# Designing a nanobody against a Gemmatimonadota PBP domain-containing protein

Target, a PBP domain-containing protein from unclassified Gemmatimonadota: MLRRIRWALLTLALLPAAAGAQEVSYTLVVHTSNPVKSLTRDQVSRIFLRKATLWGNSKPVLPVDQAPDAAVRRTFTKRIHQRTIASVQTWWQQQTFAGIGVAPPERGSDVGVLDYVRKYPGAIGYVRAGVALGAGVKAIDVTP

Starting nanobody, numbered sequentially along its chain: EVQLVESGGGLVQAGGSLRLSCVASGIKVYKKVMAWYRQPPGNERDWVATIARRNGNYADSVKGRFTVSRDNAKNTLYLQMNSLEPEDTATYYCWDPNQSIWGQGTLVTVSS

Folding the sequences together gives this model.
């Protein structure tokens, strides 16, 4: 019978447990005067692709995106639209050429998005999770 | 290039009426959502009215007094304003939610 005492190995399967490419999570934000509390993923996608253009109170929806080079934009686009940023940009080029519409305005920072949402009661944007929102802005839930 | 040009503003006495026009170029106004906003002196822009298909929707402060409409042949959006009050004094803008641009607007002043 073989003796099974194994001297240890130090091989390190010390994989860094969690650090992988850190996926930047997001919080969806609206103006505090907006009565909405939650949206489904599909509703959010339709809003940002300008396929749904009115809130339930008939005020126009004013979406604002993060800049294409923001990690939060990559996470948002993948989770909400289930597409790459490049694919969405190509779709917008087609919409603009056809005279249907243009992509939402972009802001280069969380602060820029929060300022936009504060200024326009019909606005909807997203920021990195954990960012302080300040007065005039509230988070809303995204459901599957 | 998309442009929205508002006109028809002016000075009017309380109780009077005005019709504002918004001529669009570079887009078509028919079959789209279009809106009117106003900016009172020293204040933020407020939503006034939205037109979608054949239906208008209005802010409570103007409901029953204002009517939004459009003329597809002239590519023009209208705001008919009746029973004007001094609180209606503002610069009025038309808005296409899909284009994210503002014109210079047209000033409406309602005197007592």
């Amino acid at each position: 019978m073989l003796r099974r005492i194994r001297w240890a190995l130090l091989t390190l399967a010390l994989l860094p447990a969690a650090a992988g490419a850190q996926e930047v999570s997001y919080t969806l934000v609206v103006h505090t005067s907006n009565p909405v509390k939650s949206l489904t993923r599909d509703q959010v996608s339709r809003i940002f692709l300008r396929k749904a253009t009115l809130w339930g109170n008939s005020k126009p929806v004013l979406p604002v995106d993060q800049a294409p080079d923001a990690a939060v934009r990559r996470t948002f686009t993948k989770r909400i639209h289930q597409r790459t940023i490049a694919s969405v940009q190509t779709w917008w080029q087609q919409q603009t050429f056809a005279g249907i519409g243009v992509a939402p305005p972009e802001r280069g920072s969380d602060v820029g998005v929060l300022d936009y949402v504060r200024k326009y009661p019909g606005a909807i944007g997203y920021v990195r999770a954990g960012v302080a929102l300040g007065a005039g802005v509230k988070a809303i839930d995204v459901t599957p | 290039e998309v442009q929205l040009v508002e006109s028809g503003g002016g000075l009017v006495q309380a109780g009077g009426s005005l019709r504002l026009s918004c001529v669009a170029s570079g887009i078509k106004v028919y079959k789209k959502v279009m809106a009117w906003y106003r900016q009172p002196p020293g204040n933020e822009r407020d939503w006034v009215a939205t037109i979608a298909r054949r239906n208008g929707n209005y802010a409570d402060s103007v409901k029953g007094r204002f009517t939004v409409s459009r003329d597809n042949a002239k590519n023009t959006l209208y705001l008919q304003m009746n029973s004007l009050e001094p609180e209606d004094t503002a610069t009025y803008y038309c808005w296409d939610p899909n284009q994210s641009i503002w014109g210079q607007g047209t000033l409406v002043t309602v005197s007592s």

All structures and binding effects here were computed, not measured.

## Valine 33 to alanine, alanine 52 to methionine, glutamine 99 to asparagine, serine 100 to alanine

With these changes, the binder was predicted to bind worse than the starting design. Its Val33 in CDR1 had rested against target Leu54, and its Ser100 in CDR3 had hydrogen-bonded to target Arg50. Alanine offers less hydrophobic surface and no hydroxyl, but without a reliable pose the cause stayed uncertain.

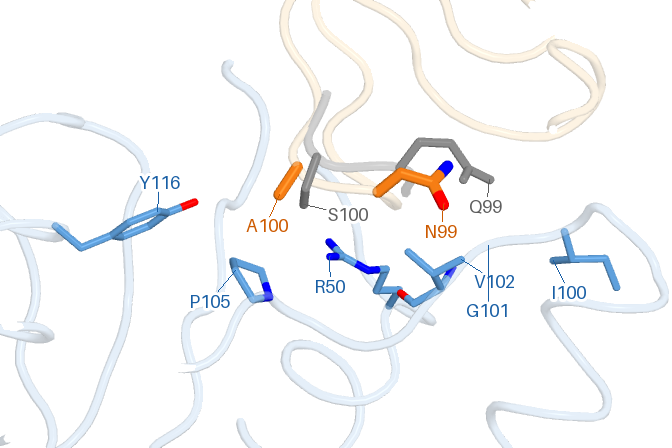
Serine 100 to alanine and glutamine 99 to asparagine near target Arg50 and Ile100, with old side chains gray, new ones orange and target residues blue. Each close-up shows one of several predicted models, with close polar atoms joined by dashes; the text follows the consensus of the predictions, so the two can differ.

## Asparagine 57 to tyrosine, asparagine 98 to arginine, serine 100 to arginine

This combination lowered predicted affinity, and its placement was unclear. The binder's Asn98 and Ser100 had both contacted target Arg50, so charge repulsion was possible, though no change was tested separately here.

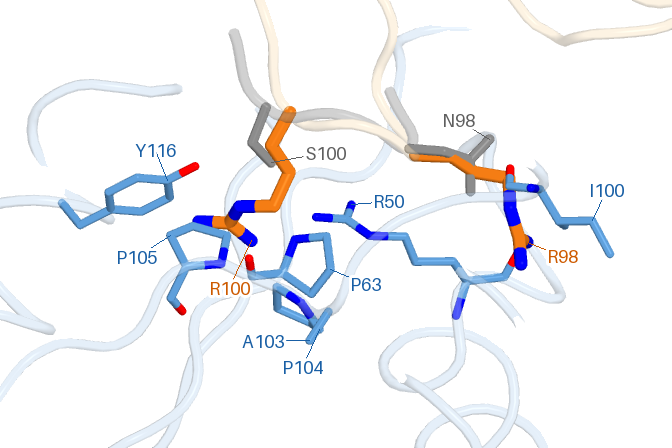
Asparagine 98 to arginine and serine 100 to arginine, overlaid on the earlier pose near target Arg50.

## Threonine 50 to tyrosine

Binding was expected to decrease relative to the starting design. The binder's Thr50 in CDR2 had touched target Leu54 while hydrogen-bonding to the backbone of target Ser58. Tyrosine gave no dependable pose, perhaps because its ring was too large for a spot suited to a small polar residue.

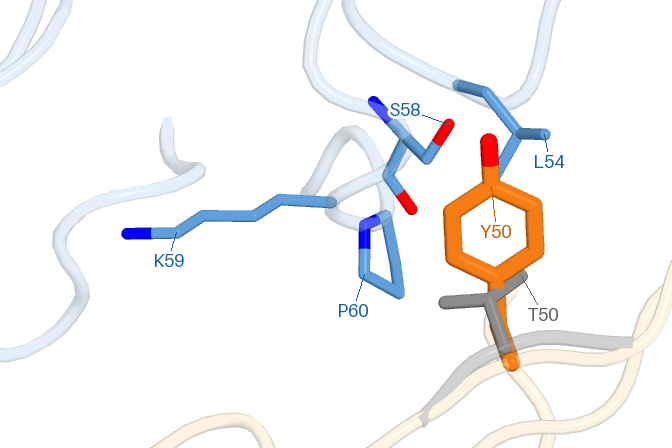
Threonine 50 to tyrosine, overlaid on the earlier pose near target Leu54 and Ser58.

## Asparagine 98 to arginine

Alone, this change made the modelled binder much stickier, and the design became the current lead. Like asparagine, the binder's Arg98 lay against target Arg50 and paired backbones with target Val102. It also reached target Thr53 and hydrogen-bonded to the Arg50 backbone. That longer reach apparently outweighed both the neighbouring positive charge and a lost hydrogen bond from binder Lys32 to the target's Ile100 backbone.

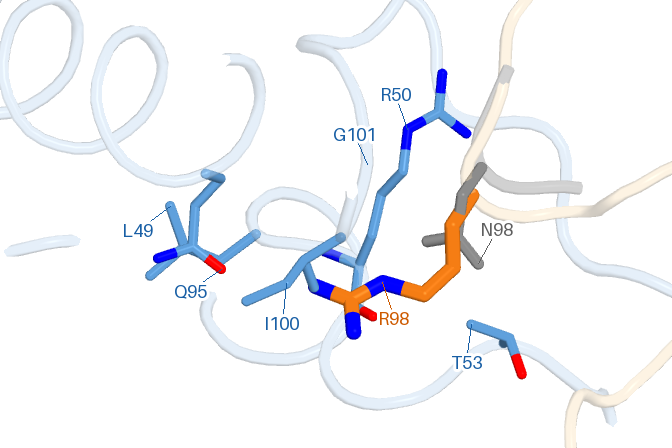
Asparagine 98 to arginine near target Arg50 and Thr53.

## Methionine 34 to phenylalanine, asparagine 57 to tyrosine, glutamine 99 to arginine, serine 100 to tryptophan

This design was predicted to bind far worse than the current lead. The binder's Trp100 lay against target Arg50, Leu62 and Pro105, and its Arg99 bonded to the target's Gly99 backbone. However, binder positions 57 and 100 lost their hydrogen bonds to target Ser58 and Arg50, and Arg98 lost both contacts it had just gained. The added bulk may have displaced CDR3.

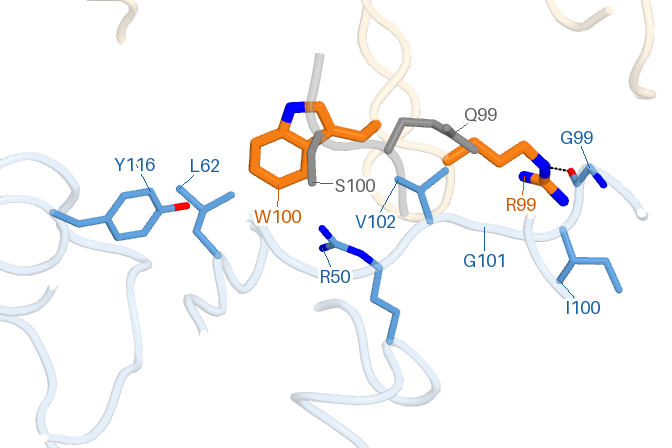
Serine 100 to tryptophan and glutamine 99 to arginine near target Arg50, Leu62 and Gly99.

## Lysine 31 to glycine, valine 33 to proline, glutamine 99 to arginine, serine 100 to arginine

Together these sharply reduced computed affinity and left the pose unresolved. Binder Arg100 replaced a hydrogen-bond partner of target Arg50 with a like charge, making it one suspect among the four.

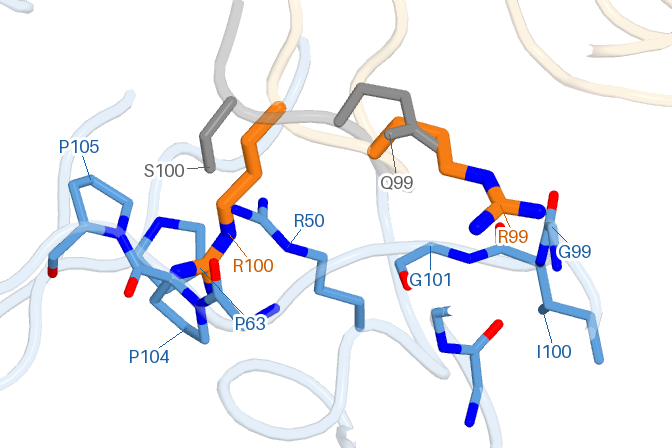
Serine 100 to arginine and glutamine 99 to arginine, overlaid on the earlier pose near target Arg50 and Gly99.

## Valine 33 to alanine, glutamine 99 to arginine, serine 100 to arginine

Binding was again expected to fall well below the current lead, with no trustworthy pose. Three consecutive CDR3 arginines may have put too much charge near target Arg50, while binder Ala33 offered target Leu54 less surface.

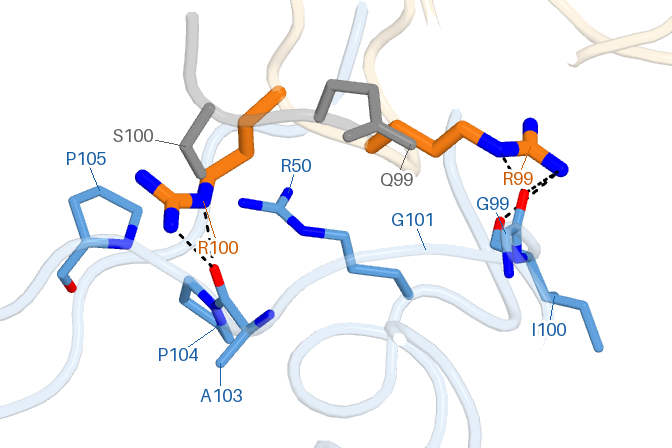
Serine 100 to arginine and glutamine 99 to arginine near target Arg50 and Ile100.

## Alanine 35 to aspartate, asparagine 57 to glutamate, serine 100 to arginine

The modelled binder became much less sticky and could not be placed reliably. Its Ala35 had grazed target Pro60, a nonpolar neighbour poorly suited to aspartate, and its Asn57 had hydrogen-bonded to target Ser58. Binder Arg100 also recurred, so the cause remained ambiguous.

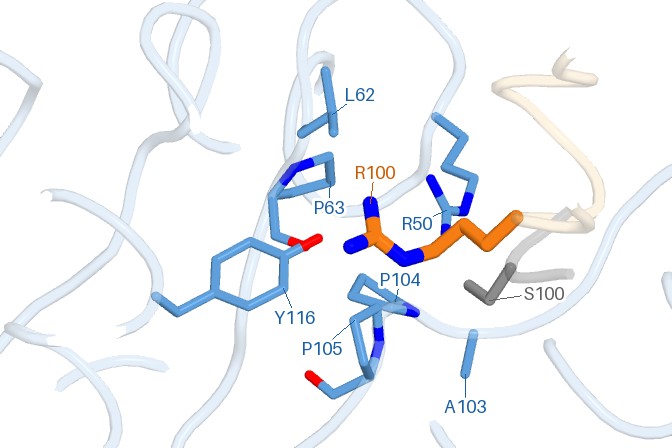
Serine 100 to arginine, overlaid on the earlier pose near target Arg50 and Leu62.

## Valine 33 to isoleucine, arginine 53 to valine, asparagine 57 to alanine, serine 100 to glycine

This design was predicted to bind better and became the current lead. The binder's Ile33 still met target Leu54, position 53 still had no steady contact, and Ala57 and Gly100 gave up hydrogen bonds to target Ser58 and Arg50.

CDR3 shifted its grip. Binder Gln99 bonded to the target's Gly99 backbone and took over the Val102 backbone pairing from Arg98, while binder Pro97 lost its Arg50 bond and Pro60 contact. Framework Arg45 also met target Tyr120. Glycine's flexibility may have allowed the shift, but that was not isolated.

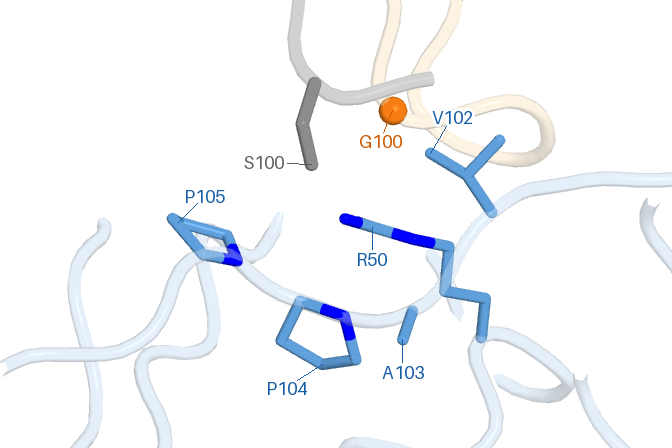
Serine 100 to glycine near target Arg50 and Val102.

## Isoleucine 33 to tryptophan, proline 97 to methionine, glycine 100 to leucine

These changes greatly decreased predicted affinity, leaving no clear pose. All three enlarged binder residues that had faced the target, at Leu54, Thr53 and Arg50 respectively, so crowding seemed plausible.

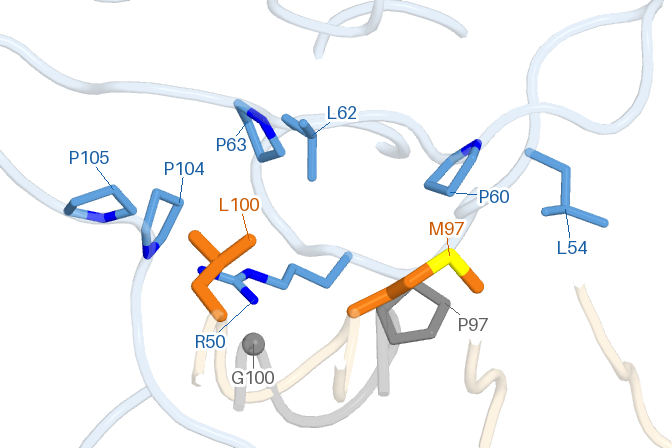
Proline 97 to methionine and glycine 100 to leucine near target Arg50, Leu54 and Pro60.

## Glutamine 99 to glutamate

Binding was expected to drop steeply, and the pose became uncertain. The binder's Gln99 had hydrogen-bonded to the backbone of target Gly99 and Ile100. Glutamate is similar in size but cannot donate side-chain hydrogen bonds, and its charge probably sat badly against backbone carbonyls.

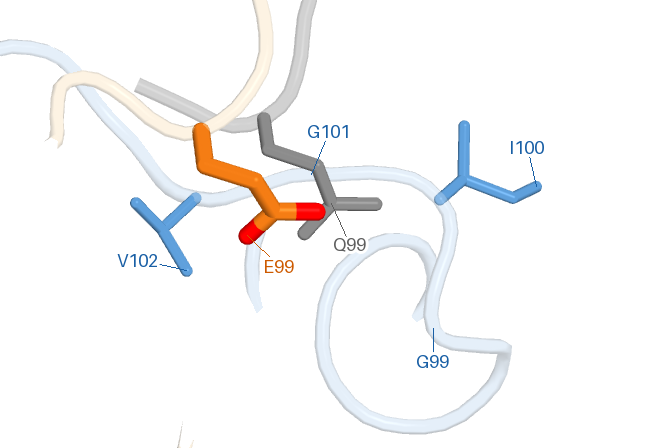
Glutamine 99 to glutamate near target Gly99, Ile100 and Val102.

## Threonine 50 to lysine, alanine 57 to leucine, proline 97 to asparagine, glycine 100 to aspartate

This set left the modelled binder far less sticky, without a dependable pose. Binder Asp100 might have paired with target Arg50, but the design also lost the Thr50 hydroxyl and the Pro97 ring that had rested on target Thr53.

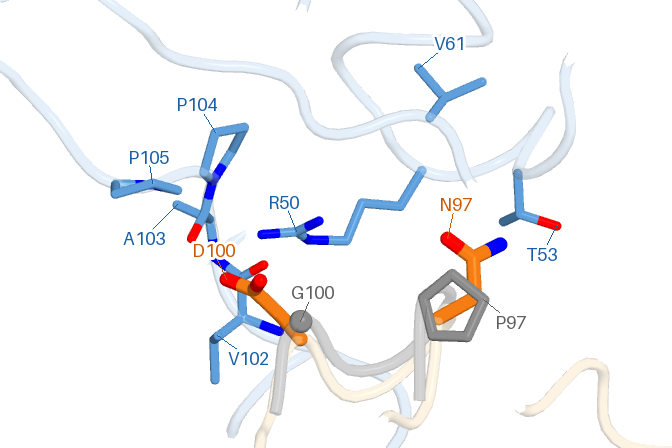
Glycine 100 to aspartate and proline 97 to asparagine, overlaid on the earlier pose near target Arg50 and Thr53.

## Tryptophan 95 to glutamate, glutamine 99 to aspartate, glycine 100 to tyrosine

The binder was predicted to bind much worse, and its position was unresolved. Its Trp95 had covered target Pro60 and Leu62, a hydrophobic patch ill-suited to glutamate. Binder Asp99 may also have repeated the problem seen with Glu99.

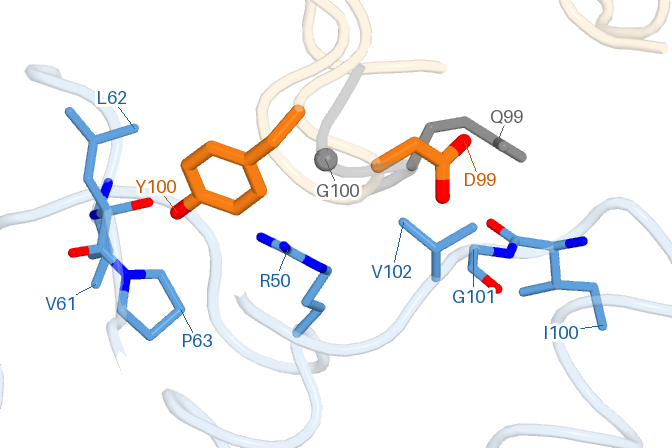
Glycine 100 to tyrosine and glutamine 99 to aspartate, overlaid on the earlier pose near target Arg50 and Ile100.

## Isoleucine 27 to proline, isoleucine 33 to proline, glutamine 99 to arginine

These changes raised predicted affinity, and the design became the current lead. The binder's Pro27 lost a faint contact with target Gly99, Pro33 kept target Leu54, and Pro97 regained target Pro60. Binder Arg99, a donor like glutamine, retained the bonds to target Gly99 and Val102 but not Ile100.

The contacts hardly explained the gain, though the prolines may have stiffened CDR1. Binder Pro33 and Arg99 had both appeared in poorer designs, so context evidently mattered.

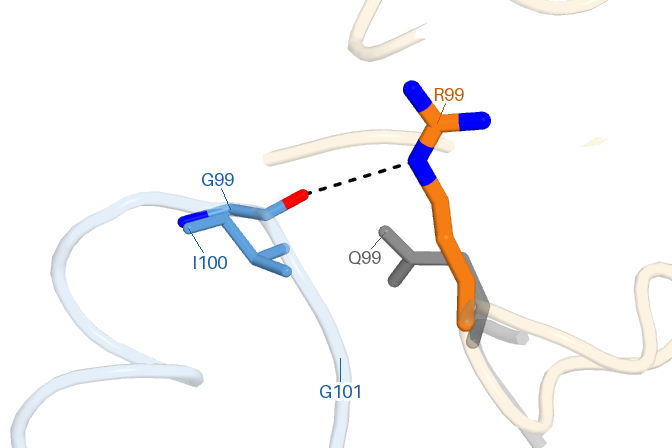
Glutamine 99 to arginine near target Gly99 and Ile100.

## Proline 33 to glycine, threonine 50 to phenylalanine, proline 97 to methionine, glycine 100 to aspartate

Binding was expected to fall far below the current lead, with no reliable pose. The changes replaced both binder residues touching target Leu54, Pro33 and Thr50, along with Pro97, which had spanned target Thr53 and Pro60. Any of these could have contributed.

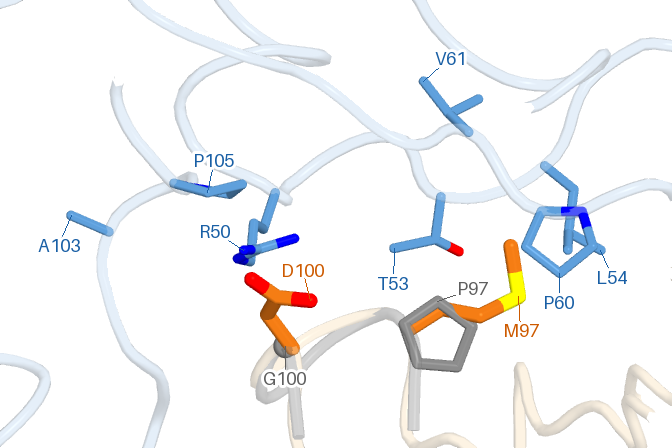
Proline 97 to methionine and glycine 100 to aspartate, overlaid on the earlier pose near target Arg50, Thr53 and Pro60.

## The resulting design

The best design carried Pro27, Pro33, Val53, Ala57, Arg98, Arg99 and Gly100. It had a confidently modelled interface and was predicted to bind far better than the start.

Its sequence: EVQLVESGGGLVQAGGSLRLSCVASGPKVYKKPMAWYRQPPGNERDWVATIAVRNGAYADSVKGRFTVSRDNAKNTLYLQMNSLEPEDTATYYCWDPRRGIWGQGTLVTVSS

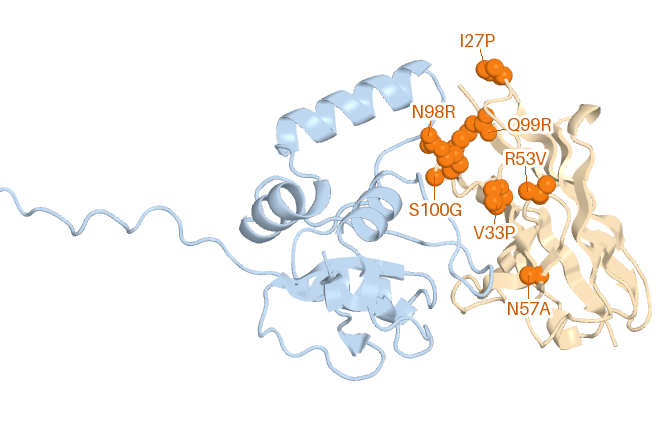
The whole final complex, with the target pale blue, the binder pale orange and changed side chains as orange spheres.

## What this target wants from a binder

The predictions favored hydrophobic cover for the target's loop, with binder Ala35, Tyr37, Trp47, Trp95 and Pro97 around target Pro60, and Trp95 also on Leu62. Target Leu54 suited a medium nonpolar residue at binder position 33, alongside Thr50, which also bonded to the target's Ser58 backbone.

In CDR3, they favored arginine at 98, reaching target Thr53, and a hydrogen-bond donor at 99, glutamine or arginine, facing the target's Gly99 backbone.

The clearest things to avoid were tyrosine at binder position 50 and glutamate at 99, each tested alone. Anything larger than serine at binder position 100, or replacing Trp95 or Pro97, also accompanied weaker predicted binding, though only in combination with other changes.